Side-chain swaps in a minibinder against a gamma-glutamylcyclotransferase family protein

The target is a gamma-glutamylcyclotransferase family protein from Thermoactinomycetaceae.

Target sequence: MNLFVYGSLRKGMKYHHLLQGAKLITLSAWIRGLLYDTRQGYPGLTPGNGHVIGEIYHINKQILKRVDQLEDYYGPQDPRNLYERNELYVNTKEYGKIRSFVYTYKMEQWLKQKGIYITEGDWVQYMTKG

Starting binder sequence: MKTPEERLRDLLDFARRKFGEAMEILEAAEGISPETRRHISEPLDDLAEAKREDEGSLETAFAYIRAAKTIRHRLQ

Structure prediction before any mutation:
């Protein structure tokens, strides 16, 4: 299973350690979408005409379970979810498109109204420049 | 089979419970940095505003959930 990470799970970020045991596939991945700062210490990704920068890791079921717990993901379309987990094609510098899990923010209108749009689409850059 | 109203009530009950658990963590915490206090205060202020608008709304349910998530992630 492959996981695209764009926020707190990225290399050098607070929760990267939850990927312990995963195999790094690429540090140079991106998906079409819009990245926002939730103003709560982590980002949200929504559909849209931007680019969101991230990384892909090959993971197992145990790692997926830990990441689901971090994201408070209770299963497909559960009304409790802040994020949905979908499998999407992710662009890479080295390998073309790789089908990967992606967490997308469910409350898009809240994020557009209350979040801070990150024009560069890069959470690590955003967090290190501030 | 649940009605939309029953589903919203169930979500609010869940959200309030998760928030209560997070508040227990916050009450037990010591030595909270100013940066952490700021990040926690924002979702608490958002929650207070949502409750003043409509305590039984979907927006309030998610305000509880966001606040609970932030507290847990900042203090654990």
């Amino acid at each position: 299973m492959n996981l695209f990470v764009y926020g707190s799970l990225r290399k050098g970020m607070k929760y990267h350690h939850l990927l312990q045991g995963a195999k790094l596939i690429t540090l140079s991945a991106w998906i079409r979408g819009l990245l926002y700062d939730t103003r709560q210490g982590y980002p949200g990704l929504t559909p849209g005409n931007g680019h969101v920068i991230g990384e892909i890791y090959h993971i197992n079921k145990q790692i997926l379970k830990r990441v689901d717990q971090l994201e408070d993901y209770y299963g497909p379309q559960d009304p409790r979810n802040l994020y949905e987990r979908n499998e999407l094609y992710v662009n890479t510098k080295e390998y073309g498109k790789i089908r990967s899990f992606v967490y997308t923010y469910k409350m898009e209108q809240w994020l557009k109204q209350k979040g801070i749009y990150i024009t560069e689409g890069d959470w690590v850059q955003y967090m290190t420049k501030g | 089979m649940k009605t939309p109203e029953e589903r919203l009530r169930d979500l609010l009950d869940f959200a309030r419970r998760k928030f209560g658990e997070a508040m227990e963590i916050l009450e037990a915490a010591e030595g909270i940095s100013p940066e952490t206090r700021r990040h926690i205060s924002e979702p608490l202020d958002d929650l207070a505003e949502a409750k003043r608008e409509d305590e039984g709304s979907l927006e309030t349910a998610f305000a509880y959930i966001r606040a609970a998530k932030t507290i847990r992630h900042r203090l654990q």

Nothing here comes from experiment; both the structures and the effects on binding are computed predictions.

Q: R66, on the binder's third helix, lies against target Q40, L82 and W110. Does R66W push predicted affinity up or down?

A: Down, by a lot, so the starting sequence remains the working design. The variant cannot be placed reliably on the target. A rigid, bulky ring may not fit where the flexible arginine does.

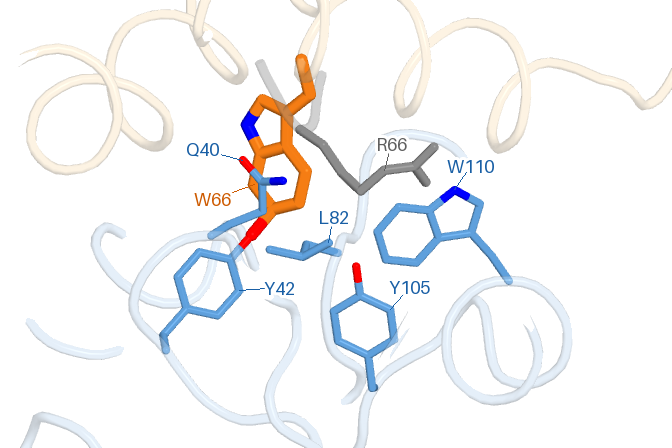
R66W near target Q40, Y42, L82, Y105 and W110, with the old side chain gray, the new one orange and target residues blue. These views use one predicted model apiece and draw its polar contacts as dashes; the text counts only contacts that most of the models share.

Q: Binder P43, on the second helix, touches target Q40. Would swapping in P43A be an upgrade for binding?

A: Yes, a large predicted upgrade, and P43A enters the working design. Alanine still touches Q40, while binder H39 settles against target Q40 and G41 and binder E49 forms a salt bridge with target K114. Binder H73 loses a backbone hydrogen bond to target K14. Removing proline probably lets the helix take a more regular shape and sit better.

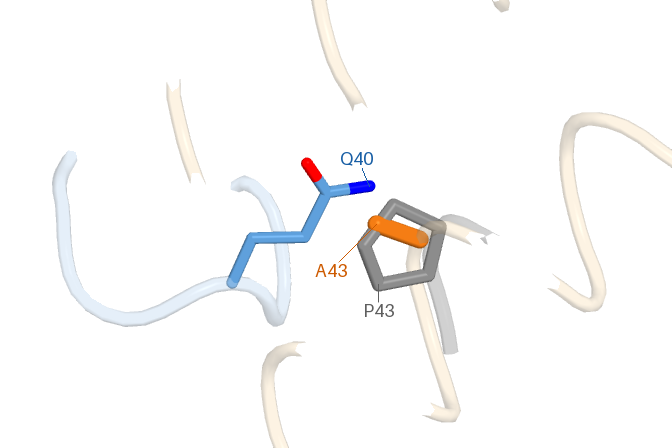
P43A beside target Q40.

Q: Binder A43 now rests on target Q40. Does A43N affect binding?

A: It seems to: predicted binding weakens sharply. Asparagine adds a hydrogen bond to Q40, but the packing of binder H39 and the salt bridge of binder E49 disappear. The larger, polar side chain may unseat the helix.

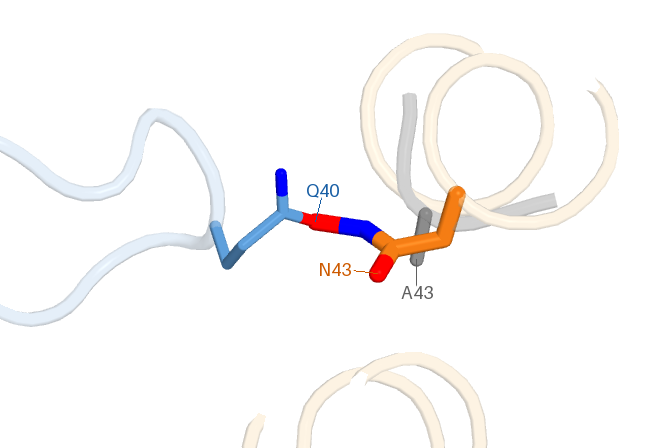
A43N beside target Q40.

Q: Binder E42, on the second helix, forms a salt bridge with target R39. Say we engineer in E42V: gain, loss or no real change?

A: A predicted gain, and the swap is kept. Valine lies against target R39 and Q40, and binder H73 regains its backbone bond to target K14. Close packing may be worth more here than a charge pair that competes with water.

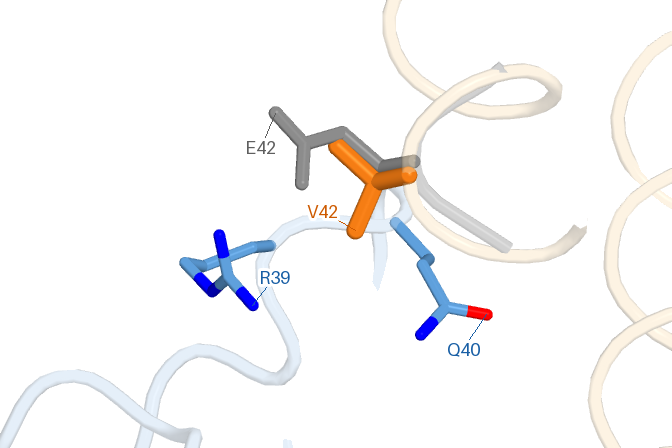
E42V with target R39 and Q40.

Q: K18, on the binder's first helix, only grazes target Y74. Is K18R a neutral change?

A: Yes, it is predicted to be neutral, so lysine stays. Arginine forms a salt bridge with target D72, but that added contact brings no evident benefit.

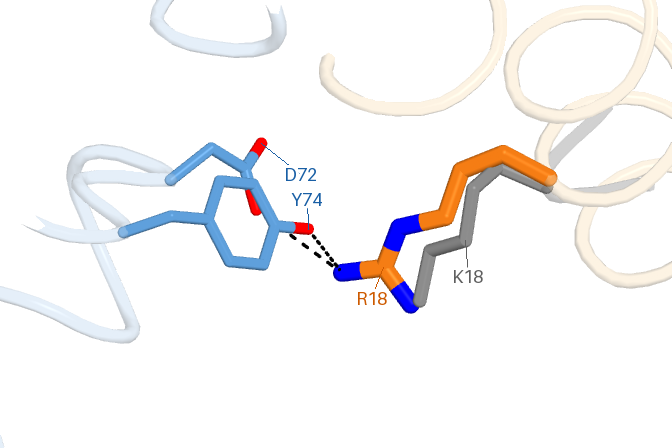
K18R with target D72 and Y74.

Q: Binder R74, on the third helix, holds its positive charge close to target K14. Does R74H enhance binding?

A: Yes, modelled binding improves, and R74H joins P43A/E42V in the working design. Histidine hydrogen-bonds to the backbone of target Q40, and binder T70 gains contact with target Y42, although binder H73 again loses its bond to K14. Relief of charge repulsion and the new hydrogen bond are both plausible causes.

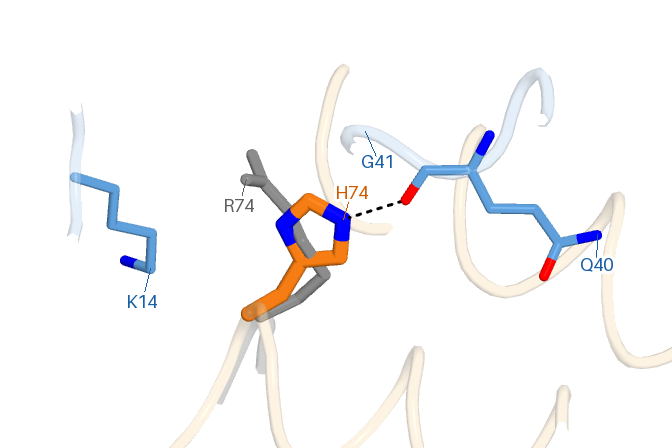
R74H with target K14, Q40 and G41.

Q: The methyl group of binder A43 sits next to target Q40. Would you expect A43H to move affinity up or down?

A: Far down, in the prediction. Histidine finds no lasting contact, and packing is lost between binder H39 and target G41 and between binder V42 and target Q40. The ring is probably too large for this spot.

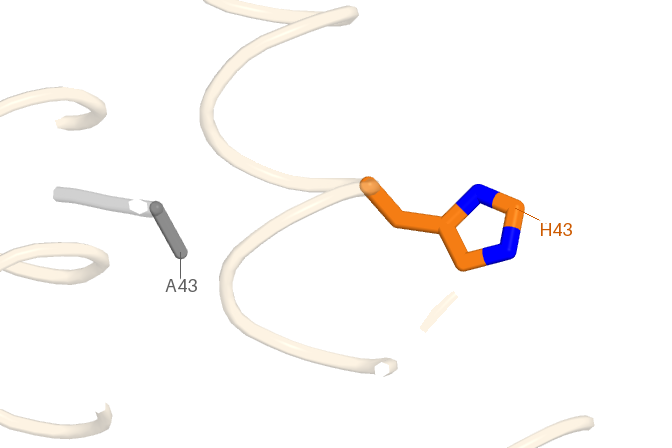
A43H, with the old binder laid onto the new pose.

Q: Binder H74 hydrogen-bonds to the backbone of target Q40. Suppose someone swaps in H74N. Is that an upgrade?

A: No, the prediction is more of a wash, and histidine stays. Asparagine makes the same bond, though binder T70 no longer leans on target Y42. Either polar residue seems able to serve without arginine's positive charge.

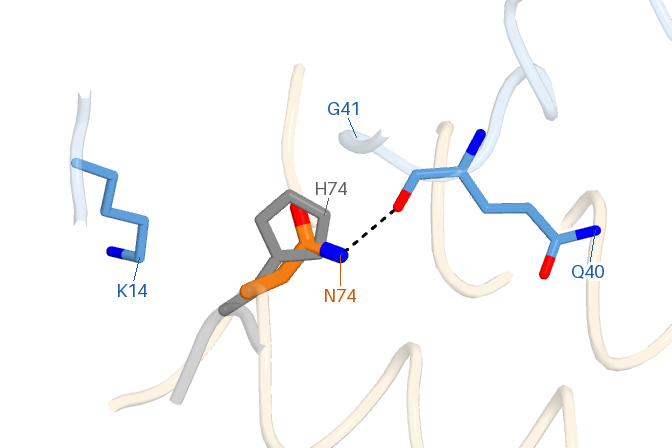
H74N with target K14, Q40 and G41.

Q: Binder E49, on the second helix, pairs its charge with target K114. Tell me whether E49Q affects binding.

A: It doesn't appear to in the prediction, and the swap is not kept. Glutamine gives up the salt bridge and finds no stable partner, suggesting that the pair contributes little.

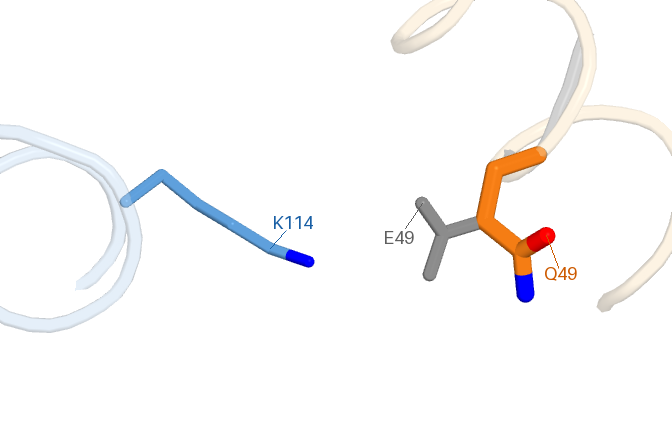
E49Q beside target K114.

Q: Say we build in A43L, where the binder's alanine meets target Q40. Gain, loss or no real change?

A: A large predicted loss. Leucine still touches Q40, but binder H39 and V42 lose packing, and binder D46 loses a hydrogen bond to target W110. Since leucine is nonpolar and suits helices, size is the likeliest problem, as with asparagine and histidine.

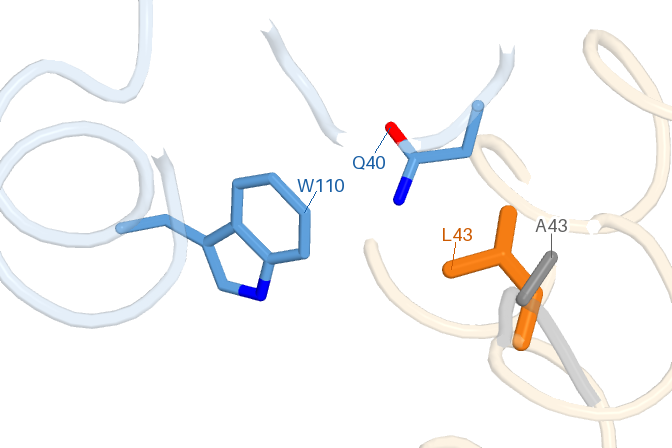
A43L with target Q40 and W110.

Q: Binder F14, on the first helix, lies against target Y74 and R80. Is F14W neutral as far as binding goes?

A: Yes, it is computed to be neutral, and phenylalanine stays. Tryptophan meets the same residues, so the smaller aromatic ring apparently suffices.

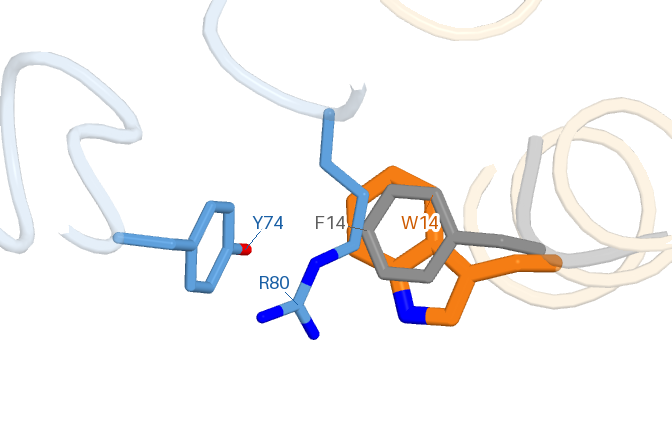
F14W with target Y74 and R80.

Q: Binder D46, on the second helix, touches and hydrogen-bonds to target W110. Does the D46F variant enhance binding?

A: No, predicted binding is essentially unaltered, and the swap is set aside. Phenylalanine rests on target W110 and K114, and binder H39 bonds to the backbone of target G41, but binder V42 parts from target Q40. The gains and losses may cancel.

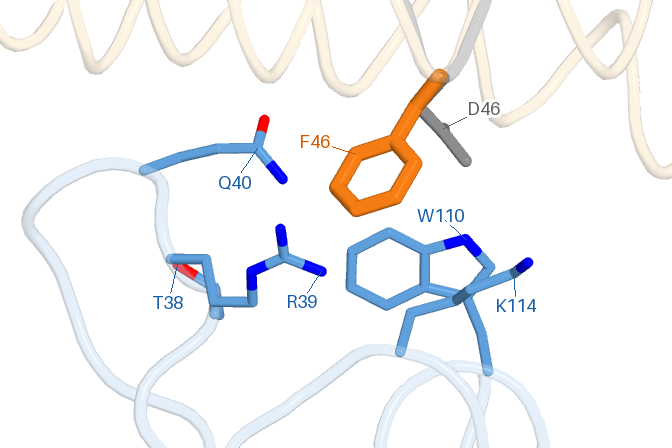
D46F with target T38, R39, Q40, W110 and K114.

Q: In the working design, binder R66 lies along target L82 and W110. Which way, if either, does R66V push affinity?

A: Steeply down, as modelled. Valine touches target Q40 and W110 but misses L82. Binder D46 loses its hold on W110, and binder F62 trades target K106 for Y105 and W110. Together with R66W, this suggests that the site needs a long, flexible side chain.

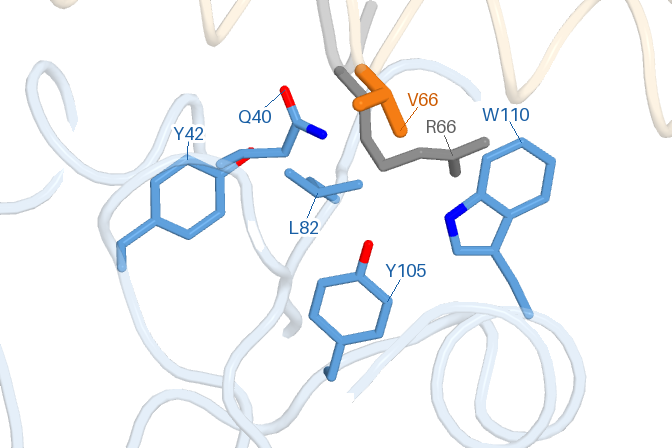
R66V with target Q40, Y42, L82, Y105 and W110.

Q: D46G removes the binder side chain that touches and hydrogen-bonds to target W110. Would that be an upgrade?

A: No, a predicted wash, so aspartate stays. Glycine makes no lasting target contact. With both glycine and phenylalanine tolerated, this position probably carries little of the interface.

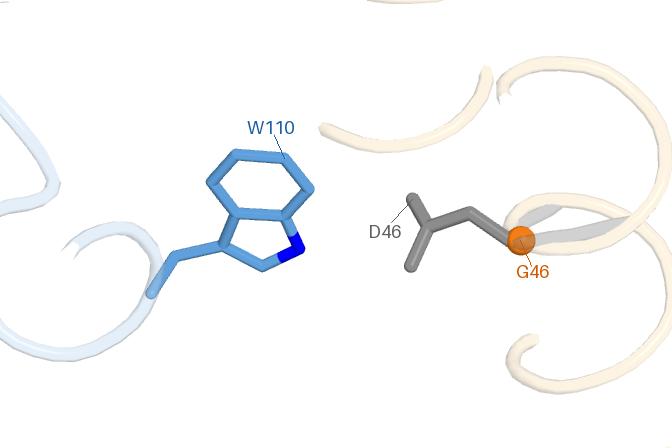
D46G beside target W110.

Q: Binder T70, on the third helix, nestles against target Q40 and Y42 and hydrogen-bonds to both. Does T70I affect binding?

A: It seems to: computed binding becomes much weaker. Isoleucine touches both residues but cannot make the hydrogen bonds. Binder K69 also loses a salt bridge with target E71, and binder V42 and F62 lose some packing. Threonine's hydroxyl and small size probably help position the helix.

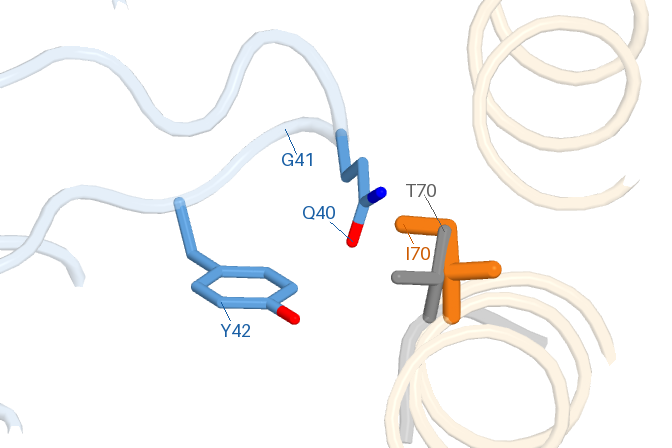
T70I with target Q40, G41 and Y42.

Q: Binder H73, on the third helix, contacts target Y15 and Y42, and its backbone hydrogen-bonds to Y15. Is H73M a gain, a loss or no real change?

A: No real change is predicted, and histidine stays. Methionine keeps those contacts, reaches target L70 and adds a backbone bond to target K14. Elsewhere, binder H39 gains a hydrogen bond and binder T70 loses some packing. The histidine ring seems replaceable by a side chain of similar bulk.

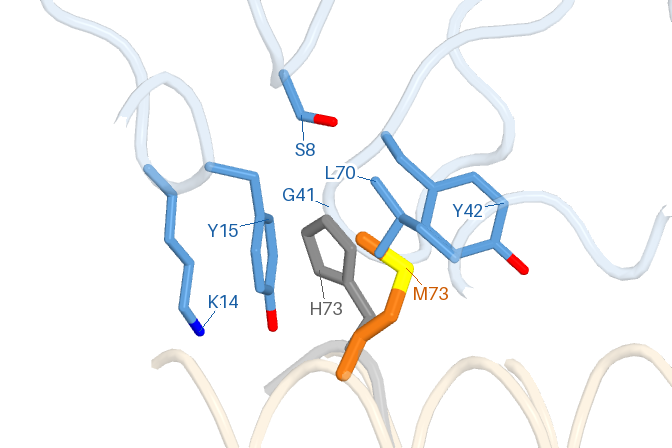
H73M with target S8, K14, Y15, G41, Y42 and L70.

Q: Binder K18 makes only glancing contact with target Y74. Is K18G a neutral change?

A: No, it is predicted to be strongly detrimental, and no dependable bound arrangement emerges. So slight a contact does not explain this. Glycine may destabilize the first helix, which lysine and arginine would both support.

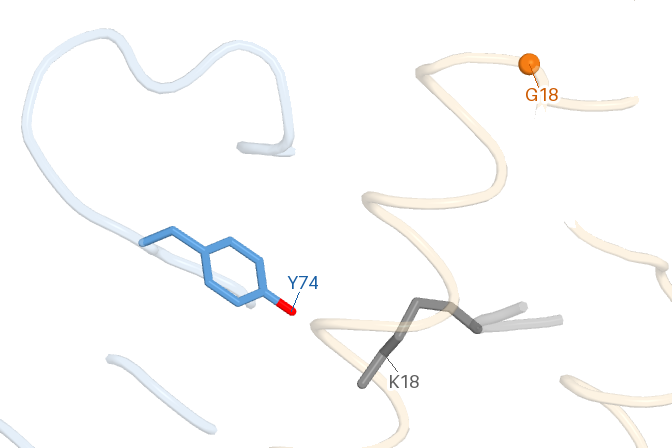
K18G near target Y74, with the variant laid onto the earlier design's pose.

Q: Binder L11, on the first helix, leans on target R80. Does L11I enhance binding?

A: No, expected binding is about the same, and leucine stays. Isoleucine touches target P79 instead, and binder H73 picks up contact with target K14. One modest contact with the target loop seems to replace another.

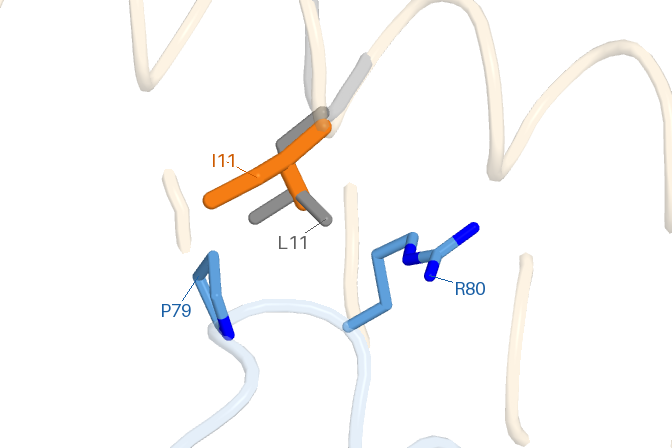
L11I with target P79 and R80.

The best design overall is E42V/P43A/R74H, which ranks far above the start in predicted binding and has a confidently modelled interface.

Final binder sequence: MKTPEERLRDLLDFARRKFGEAMEILEAAEGISPETRRHISVALDDLAEAKREDEGSLETAFAYIRAAKTIRHHLQ

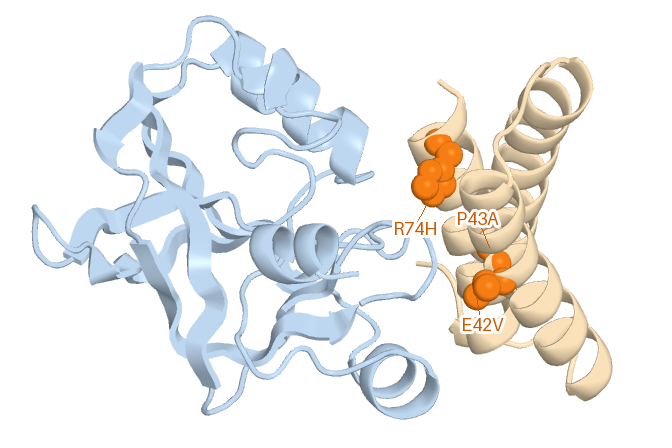
The whole final complex, with the target pale blue, the binder pale orange and the side chains that differ from the start as orange spheres.

The predictions favor a binder whose second and third helices fit closely around the target loop from R39 to Y42. On the binder, that means a small alanine at 43, a compact nonpolar valine at 42, a hydrogen-bonding threonine at 70, and histidine or asparagine at 74 to meet the loop's backbone. They also favor the long binder R66 against target L82 and W110. Binder H39, F62, K69 and R72 make further modelled contacts, but no swap tests their importance.

Binder positions 11, 14, 46, 49 and 73 tolerate the swaps tried, and an extra salt bridge or hydrogen bond does not by itself ensure better predicted binding. The predictions argue against proline or larger residues at binder position 43, tryptophan or valine at 66, isoleucine at 70, arginine at 74 beside target K14, and glycine at 18, even though that helical position hardly meets the target.